Edits to an antibody Fv against a Sphingomonadales RNA-binding protein

The site on this Sphingomonadales RNA-binding protein mixes arginines and acidic residues with aliphatic side chains, spread over strands and loops. A binder must cover the nonpolar patches without stranding the charges beside them. All structures and outcomes here are a model's predictions, plausible but untested by experiment.

Target: MRVDKFLWFTRLTKTRAMAQAVAAGGHMRIDGRVIDRAHINVAPGNVLSFPLHDRVRVIRIEALPVRRGPAPEARACYSDLSPPPVDGGLAGT

Starting Fv: VH: QVQLVQSGSELKKPGASVRISCKASGYTFTYYNMNWVRQAPGQGLEWMGWINTYTGTPTYAQAFTGRFVFSLDTSVNTAYLQINSLEAGDTAVYYCARPLTLVNDAPGYWGQGTLVTVSS VL: QSALTQPPSASGSPGQSVTISCTGTSSDGRRLSYVSWYQQHPGSAPKLIIYEAKKRPSGVPDRFSGSKSGNTASLTVSGLQAEDEADYYCSSPLNLDYDVFGGGTKLTVL

Structure prediction before any mutation:
């Protein structure tokens, strides 16, 4: 599944345009490795890290969504591994 | 504190198999891929690949896509490297290594290494 | 292949600075922003001393510094001490699936 589609279907971004910008912006990592293309495929077990709204999100993919569904369905597709905001994760990596 | 403790040295004959263990402690095992790195005597470091510890899916560097098998036992936080049909050229120290952080893949925590000697 | 090229040896006297290069192909400039440097003493596992070209892990002295220009990454060891005598390796992602190590540099403190 494309990473930009994953971000949009799971409601990690509010729009397709934001999902594509986050995935292509040069700051997203899949399993610690930087990507610069929105069409890179992801799978369950991958750890995504990306800046969003002045913080770094770190998530593990649990399942691939089949649609942009309701928030509970979307939230079930990933686990949030991000520490609380005071950790400063992006600056400390 | 993060620790990776590897099994002891092995002396094997050509054609045999060996399995090296790497027991992890001090962190959530399934959060980080486990790297394997080879160093032949007097030689440099050679990245062999990694295994996703959540799914068990291995990725092998091209030179290691045959006789080398990565596996896990997540119930005991342990990664394994199995080498089948050992050859003299497999004589090396083998390291397991974990990424420094969740967001950086550079191996930052290393096992002590396991020497495998293949001798006829 | 996309090998990382390091000089096989380097040397300096106590208190001096030494720079070790790690050169990729002409197309490698972006991936060298993610270069890591490792120090290895005889009989020991490698130790990560620089990641992402210039960042130091906690506990690494600030006399170790990293930089990058074009397709070359550099490790500088300033204020050389006897304990800095070791093998040094650069490493970088080749792509999303693979890593590669440089051939290594033996640093001698005279």
């Amino acid at each position: 599944m494309r990473v930009d589609k994953f971000l949009w279907f799971t409601r990690l971004t509010k729009t397709r345009a934001m999902a594509q910008a986050v995935a292509a912006g040069g700051h997203m990592r899949i399993d610690g490795r930087v990507i610069d293309r929105a069409h890179i495929n992801v799978a369950p077990g991958n750890v995504l890290s990306f800046p969003l709204h002045d913080r770094v999100r770190v998530i593990r993919i649990e399942a691939l969504p089949v649609r942009r569904g309701p928030a509970p369905e979307a939230r079930a597709c990933y686990s949030d591994l991000s520490p609380p905001p005071v950790d400063g994760g992006l600056a400390g990596t | 504190q993060v620790q990776l403790v590897q099994s002891g040295s092995e002396l094997k004959k050509p054609g045999a198999s060996v399995r090296i263990s790497c027991k992890a402690s001090g962190y959530t095992f399934t959060y980080y891929n486990m790297n394997w790195v080879r160093q032949a005597p007097g030689q440099g470091l050679e990245w062999m690949g990694w295994i996703n510890t959540y799914t068990g899916t291995p990725t092998y560097a091209q030179a290691f896509t045959g006789r080398f098998v990565f596996s896990l036992d997540t119930s005991v936080n342990t990664a394994y490297l199995q080498i089948n049909s050992l050859e003299a050229g497999d004589t090396a120290v083998y390291y397991c290594a974990r990424p420094l952080t969740l967001v950086n893949d550079a191996p930052g925590y290393w096992g002590q290494g396991t020497l495998v000697t293949v001798s006829s | 292949q996309s090998a990382l090229t390091q000089p096989p040896s380097a040397s300096g006297s106590p208190g001096q600075s030494v720079t070790i290069s790690c050169t990729g192909t002409s197309s490698d400039g972006r991936r060298l922003s993610y270069v890591s440097w490792y120090q290895q003493h005889p009989g020991s596992a490698p130790k990560l001393i620089i990641y992402e070209a210039k960042k130091r892990p906690s506990g690494v002295p600030d006399r170790f510094s990293g930089s990058k220009s074009g397709n070359t990454a550099s490790l500088t060891v300033s204020g050389l001490q006897a304990e800095d005598e070791a093998d040094y390796y650069c490493s970088s992602p080749l792509n999303l699936d693979y890593d590669v190590f440089g051939g290594g540099t033996k640093l001698t403190v005279l």

Numbering is sequential along each chain, not by an antibody scheme. Binder residues and edits are prefixed VH or VL, and unprefixed residues are the target's. Each mutant is compared with the parent, the best design so far.

(1) VL Y34→T replaces a CDR-L1 tyrosine that rests against V34. The mutant is predicted to be the stronger binder and becomes the parent. The threonine only grazes V34, while VL P93 now packs against R33. Removing the ring may let CDR-L3 settle closer to that arginine.

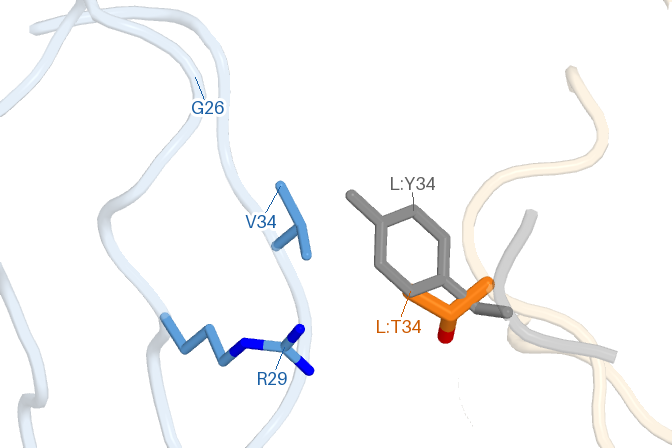
VL Y34→T near G26, R29 and V34, with the old side chain gray, the new one orange and target residues blue. Here and below, any dashes link polar atoms that lie close in one sampled model; some don't hold up in repeat predictions, and the text doesn't count them.

(2) VH R98→Y/T101→M changes two CDR-H3 residues with no stable target contact. Predicted affinity falls sharply, and the parent stays. The model cannot place the mutant reliably. These residues may support the loop's shape, but their effects cannot be separated.

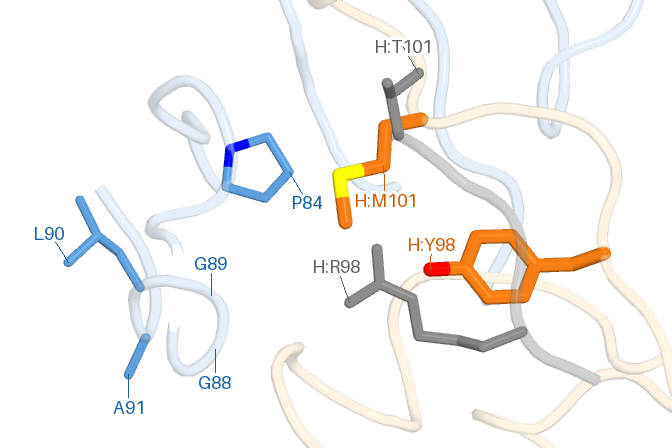
VH R98→Y/T101→M with target residues P84, G88, G89, L90 and A91.

(3) VH W50→Y alters the CDR-H2 tryptophan lying against D31 and R33. Given this edit, the Fv will likely bind much worse, so it is dropped. No dependable pose emerges. The broad indole probably offers these loop residues a surface that a smaller phenol cannot match.

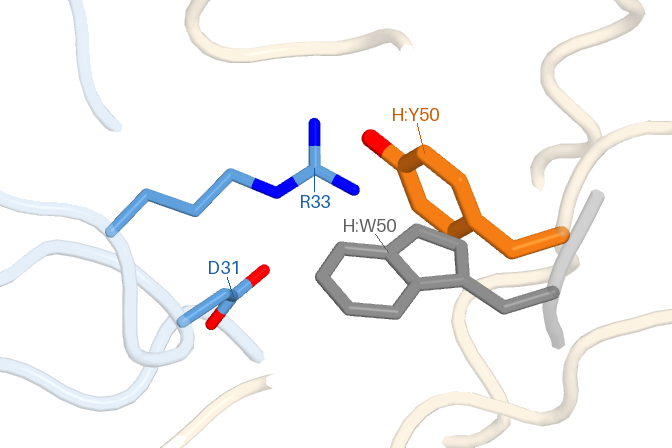
VH W50→Y beside D31 and R33.

(4) VH T28→F/T30→S/N104→P changes a CDR-H1 threonine with no lasting contact, another that brushes R60, and a CDR-H3 asparagine that brushes R29 and G32. The mutant is predicted to be by far the weaker binder and is discarded. Its placement is uncertain. Proline might distort CDR-H3, but no edit is isolated.

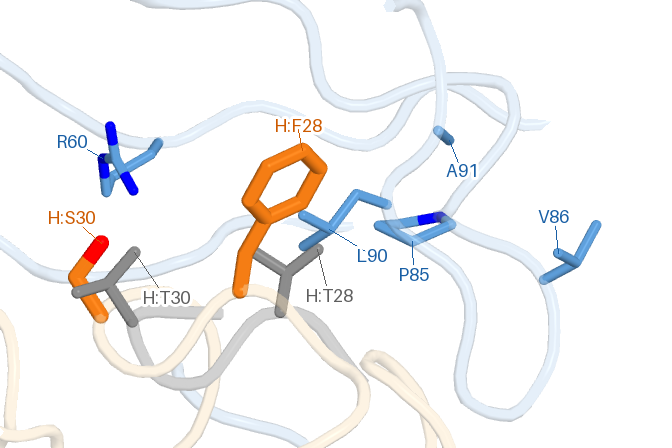
VH T28→F/T30→S with R60, P85, V86, L90 and A91.

(5) VH R98→Y/L102→Q/N104→R involves three CDR-H3 residues: the arginine makes no regular contact, the leucine packs against V58, and the asparagine skims R29 and G32. Predicted affinity drops steeply, and the parent stands. The pose is unresolved. A polar amide may suit V58 poorly, although VH R98→Y, shared with mutant 2, is also suspect.

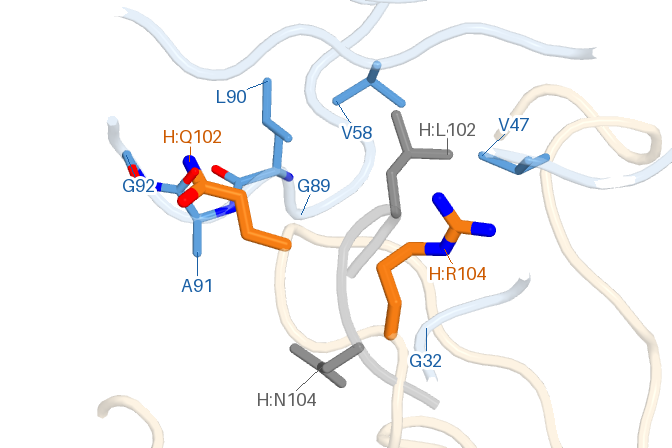
VH L102→Q/N104→R laid onto the parent's pose, with G32, V47, V58 and L90.

(6) VL N95→S shortens a CDR-L3 residue in faint contact with R33. With this edit, the Fv will likely bind about as well as before, and the parent is retained. The serine forms a backbone hydrogen bond with R33, and VH V103 gains packing against V58, but neither brings a clear benefit.

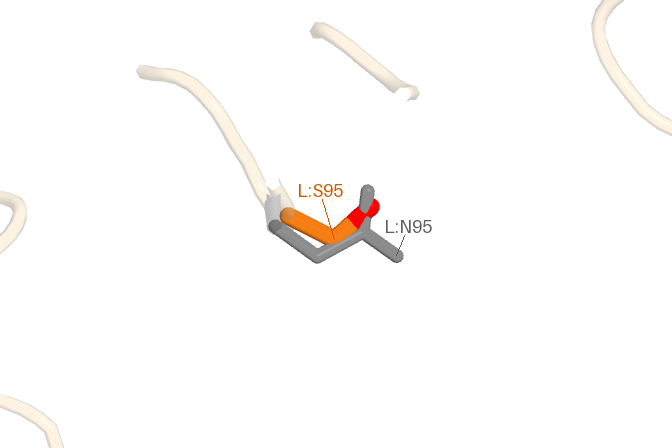
VL N95→S, with no target residue close enough to be drawn.

(7) VL S33→N/D97→H changes a CDR-L1 serine with no persistent contact and a CDR-L3 aspartate that makes a backbone hydrogen bond with R33. The mutant is the stronger predicted binder, and both edits carry forward. The histidine keeps the bond and the asparagine finds no steady partner, so the contacts do not explain the gain.

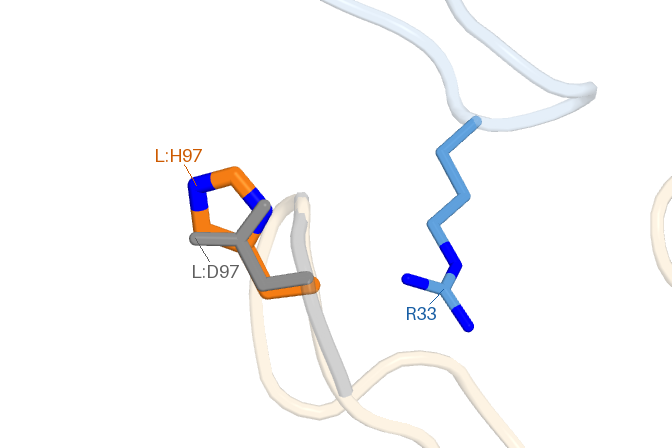
VL D97→H beside R33.

(8) VH V103→I is combined with VL T34→Y/Y98→E. The CDR-H3 valine packs against S49 and V58 and has a backbone hydrogen bond with R29; the two VL residues lightly touch V34 and R33, respectively. Predicted affinity goes far down, and no edit is kept. The pose moves. The isoleucine adds packing on R29, the tyrosine regains V34, and VL E98 and VL N95 form backbone hydrogen bonds with R33. However, VH W50 and VL H97 lose R33, and VL L96 loses I35. Undoing the edit of mutant 1 plausibly contributes.

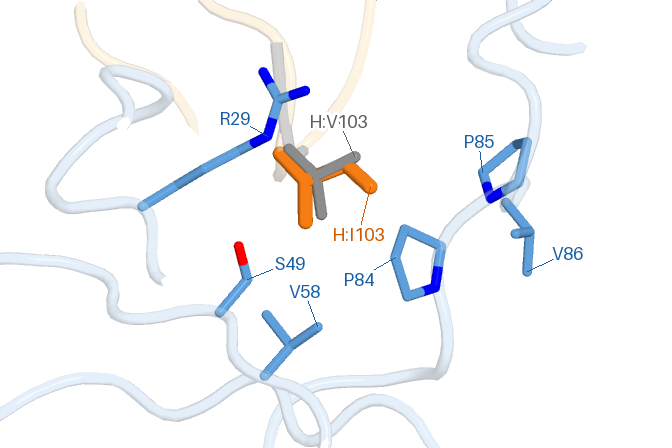
VH V103→I with R29, S49 and V58.

(9) VH T101→D/V103→I changes a CDR-H3 threonine without a settled contact and the valine that meets R29, S49 and V58. So edited, the Fv will likely bind much worse, and the parent remains. No reliable pose is found, leaving the cause open.

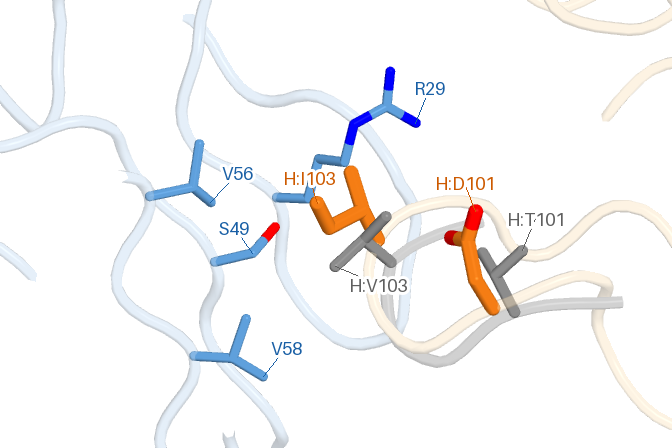
VH T101→D/V103→I with R29, S49, V56 and V58.

(10) VH Y31→D replaces the CDR-H1 tyrosine that covers L81. The mutant is predicted to be much the weaker binder and is set aside. The aspartate forms a salt bridge with R60 but gives up L81. An ion pair, costly to desolvate, apparently cannot repay the lost nonpolar packing.

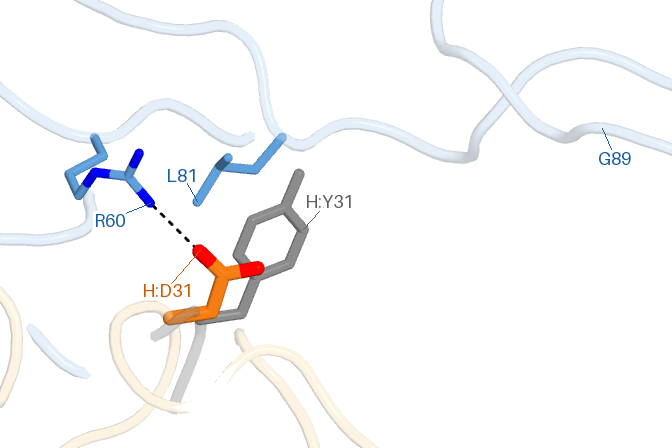
VH Y31→D with R60, L81 and G89.

(11) VH Y32→V/L102→W changes a CDR-H1 tyrosine that grazes L90 and the CDR-H3 leucine set against V58 and L90. Predicted affinity declines greatly, and the parent is unchanged. The model settles on no pose. Tryptophan may be too bulky here, though losing the tyrosine could also matter.

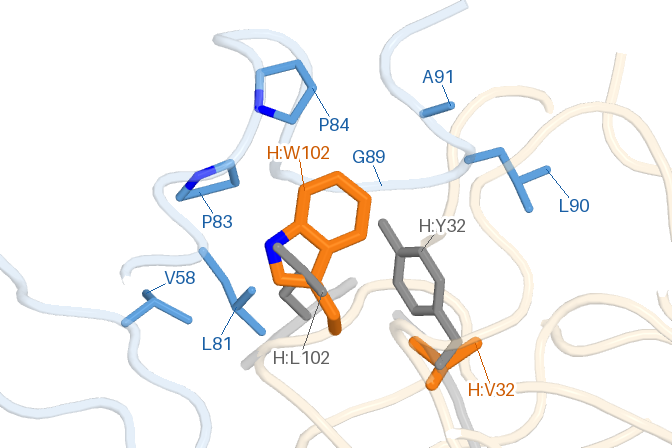
VH Y32→V/L102→W with V58, L81, P83, P84 and L90.

(12) VH N33→Q/Y54→F is joined by VL P93→R. The CDR-H1 asparagine skims D31, the CDR-H2 tyrosine packs against R60 and E62 and hydrogen-bonds to E62, and the CDR-L3 proline lies against R33. With these edits, the Fv will likely bind far worse, so none is retained. The pose is uncertain. Phenylalanine lacks a hydroxyl for E62, and the new arginine could repel R33; either might contribute.

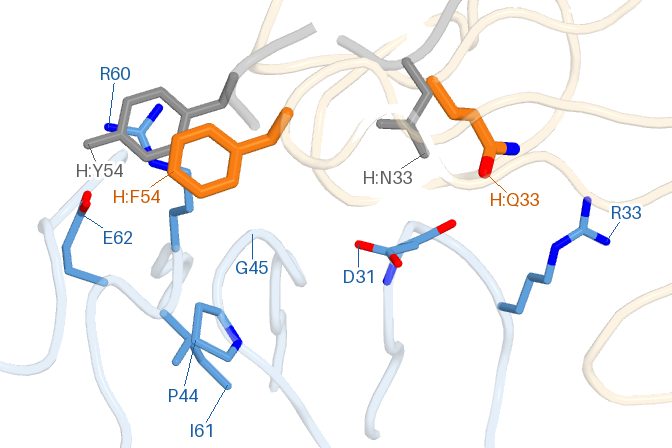
VH N33→Q/Y54→F with D31, R33, G45, R60 and E62.

(13) VH T28→I/V103→I/D105→P changes the CDR-H1 threonine lacking a stable contact, the valine at R29, S49 and V58, and a CDR-H3 aspartate that packs against G32 and R33 and forms a salt bridge with R33. The mutant is predicted to be the stronger binder and becomes the parent. The pose shifts: VH I28 brushes G92, VH I103 packs against R29, S49 and V58 without the backbone bond, and VH P105 retains only G32. Proline may stiffen the loop in a shape that suits VH I103, which accompanied losses in mutants 8 and 9, but no single edit can be credited.

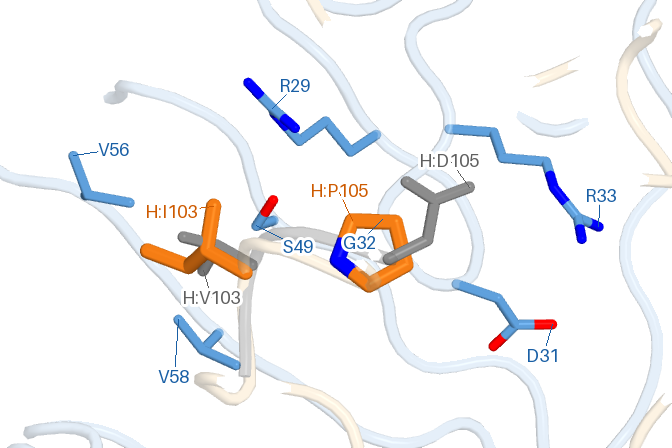
VH V103→I/D105→P with R29, G32, R33, S49 and V58.

(14) VH T101→D and VL Y98→E replace CDR-H3 and CDR-L3 residues that just reach D87 and R33, respectively. Predicted affinity goes up, and both edits are kept. The aspartate has no steady partner and the glutamate only skims R33, so contacts offer little explanation. Added negative charge may suit the arginine-rich site, but each edit appeared earlier in a losing mutant, so any benefit seems to depend on context.

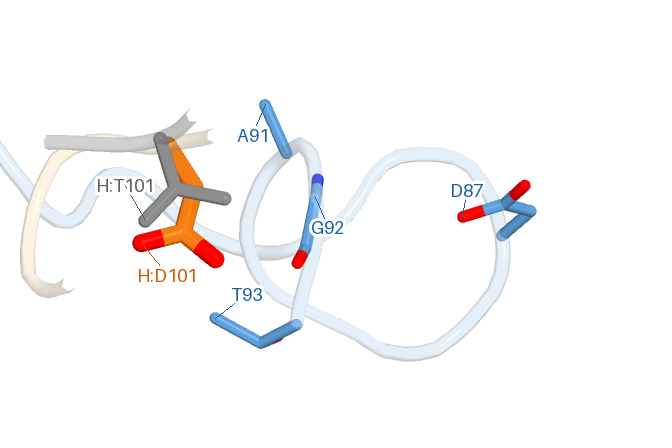
VH T101→D with D87, A91, G92 and T93.

(15) VH D101→E/L102→F/I103→V changes consecutive CDR-H3 residues: the aspartate lacks a regular contact, the leucine meets V58 and L81, and the isoleucine meets R29 and V58. Given these edits, the Fv will likely bind much worse, and the parent holds. The glutamate grazes D87, the phenylalanine also reaches P84 and P85, and the valine trades R29 for S49. VH Y31 moves from L81 to P85. The ring may crowd it off L81, though charge repulsion or the smaller valine could contribute.

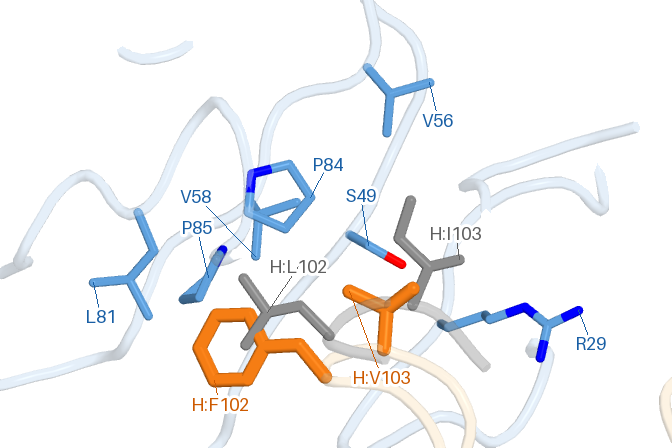
VH D101→E/L102→F/I103→V shown at its phenylalanine and valine, with R29, S49, V58, L81, P84 and P85.

(16) VH Y31→D/Y54→L removes the CDR-H1 tyrosine on L81 and the CDR-H2 tyrosine that lies against R60 and E62, hydrogen-bonding to the latter. The mutant is the far weaker predicted binder and is not kept. The aspartate again pairs with R60, while the leucine keeps R60 but loses E62. VH Y31→D was very costly alone, so the leucine's share is unknown.

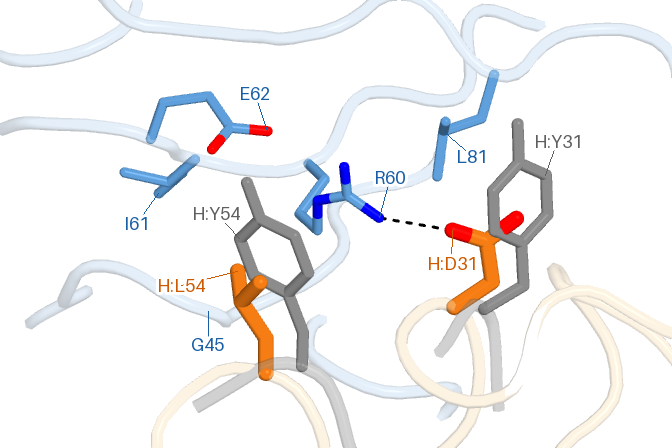
VH Y31→D/Y54→L with G45, R60, E62 and L81.

(17) VH Y32→D and VL L96→I change a CDR-H1 tyrosine now without steady contact and a CDR-L3 leucine that packs against I40 and makes a backbone hydrogen bond with R33. Predicted affinity falls markedly, and the parent stays. The aspartate finds no partner, and the isoleucine keeps the bond but loses I40. Branching nearer the backbone may shorten its reach, or the aspartate may unsettle CDR-H1.

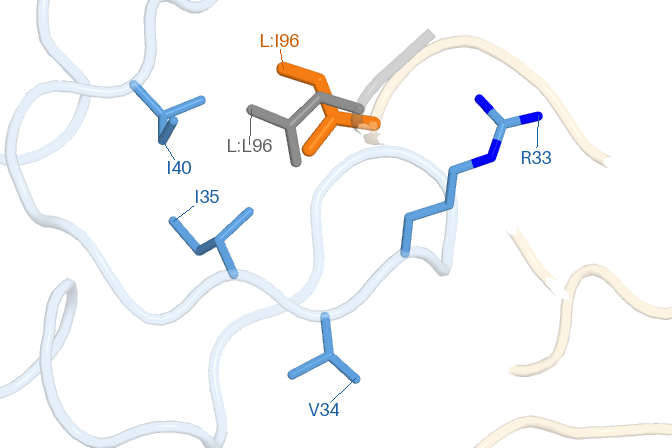
VL L96→I with R33, V34, I35 and I40.

The best design is mutant 14, which carries VH T28→I/T101→D/V103→I/D105→P and VL S33→N/Y34→T/D97→H/Y98→E. It is predicted to bind far better than the starting Fv, with a confidently modelled interface.

Final Fv: VH: QVQLVQSGSELKKPGASVRISCKASGYIFTYYNMNWVRQAPGQGLEWMGWINTYTGTPTYAQAFTGRFVFSLDTSVNTAYLQINSLEAGDTAVYYCARPLDLINPAPGYWGQGTLVTVSS VL: QSALTQPPSASGSPGQSVTISCTGTSSDGRRLNTVSWYQQHPGSAPKLIIYEAKKRPSGVPDRFSGSKSGNTASLTVSGLQAEDEADYYCSSPLNLHEDVFGGGTKLTVL

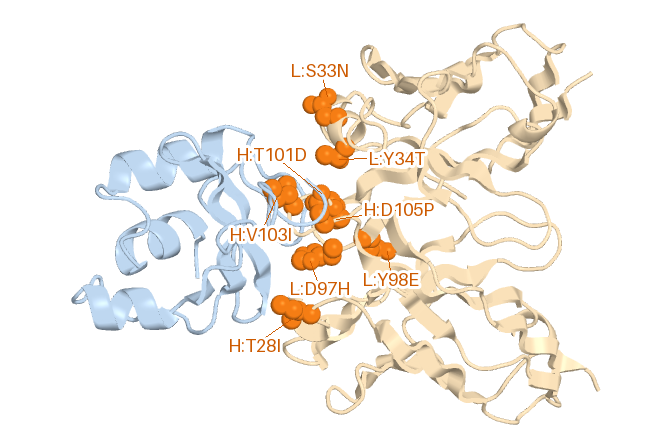
The final complex, with the target pale blue, the binder pale orange and side chains that differ from the start as orange spheres.

The predictions favor nonpolar packing bordered by polar partners. The clearest preferences are tryptophan at VH 50, against D31 and R33, and tyrosine at VH 31, over L81. Evidence from combined edits supports leucine at VH 102 for V58 and L81, leucine at VL 96 for I40, and tyrosine at VH 54 for R60 and E62. Isoleucine at VH 103 fits against R29 and V58 in designs that also have proline at VH 105, and threonine is preferred to tyrosine at VL 34.

R33 receives backbone hydrogen bonds from VL L96 and VL H97 and a salt bridge from VL D99. VL E52 pairs with R29, VL R30 pairs with D36, and VH N52 hydrogen-bonds to the G45 backbone; these last four binder residues persist but were never varied. The predictions argue against shrinking VH W50 or trading L81 packing for a salt bridge and, less certainly, against polar or aromatic residues at VH 102 and replacing VH R98 or VH Y32.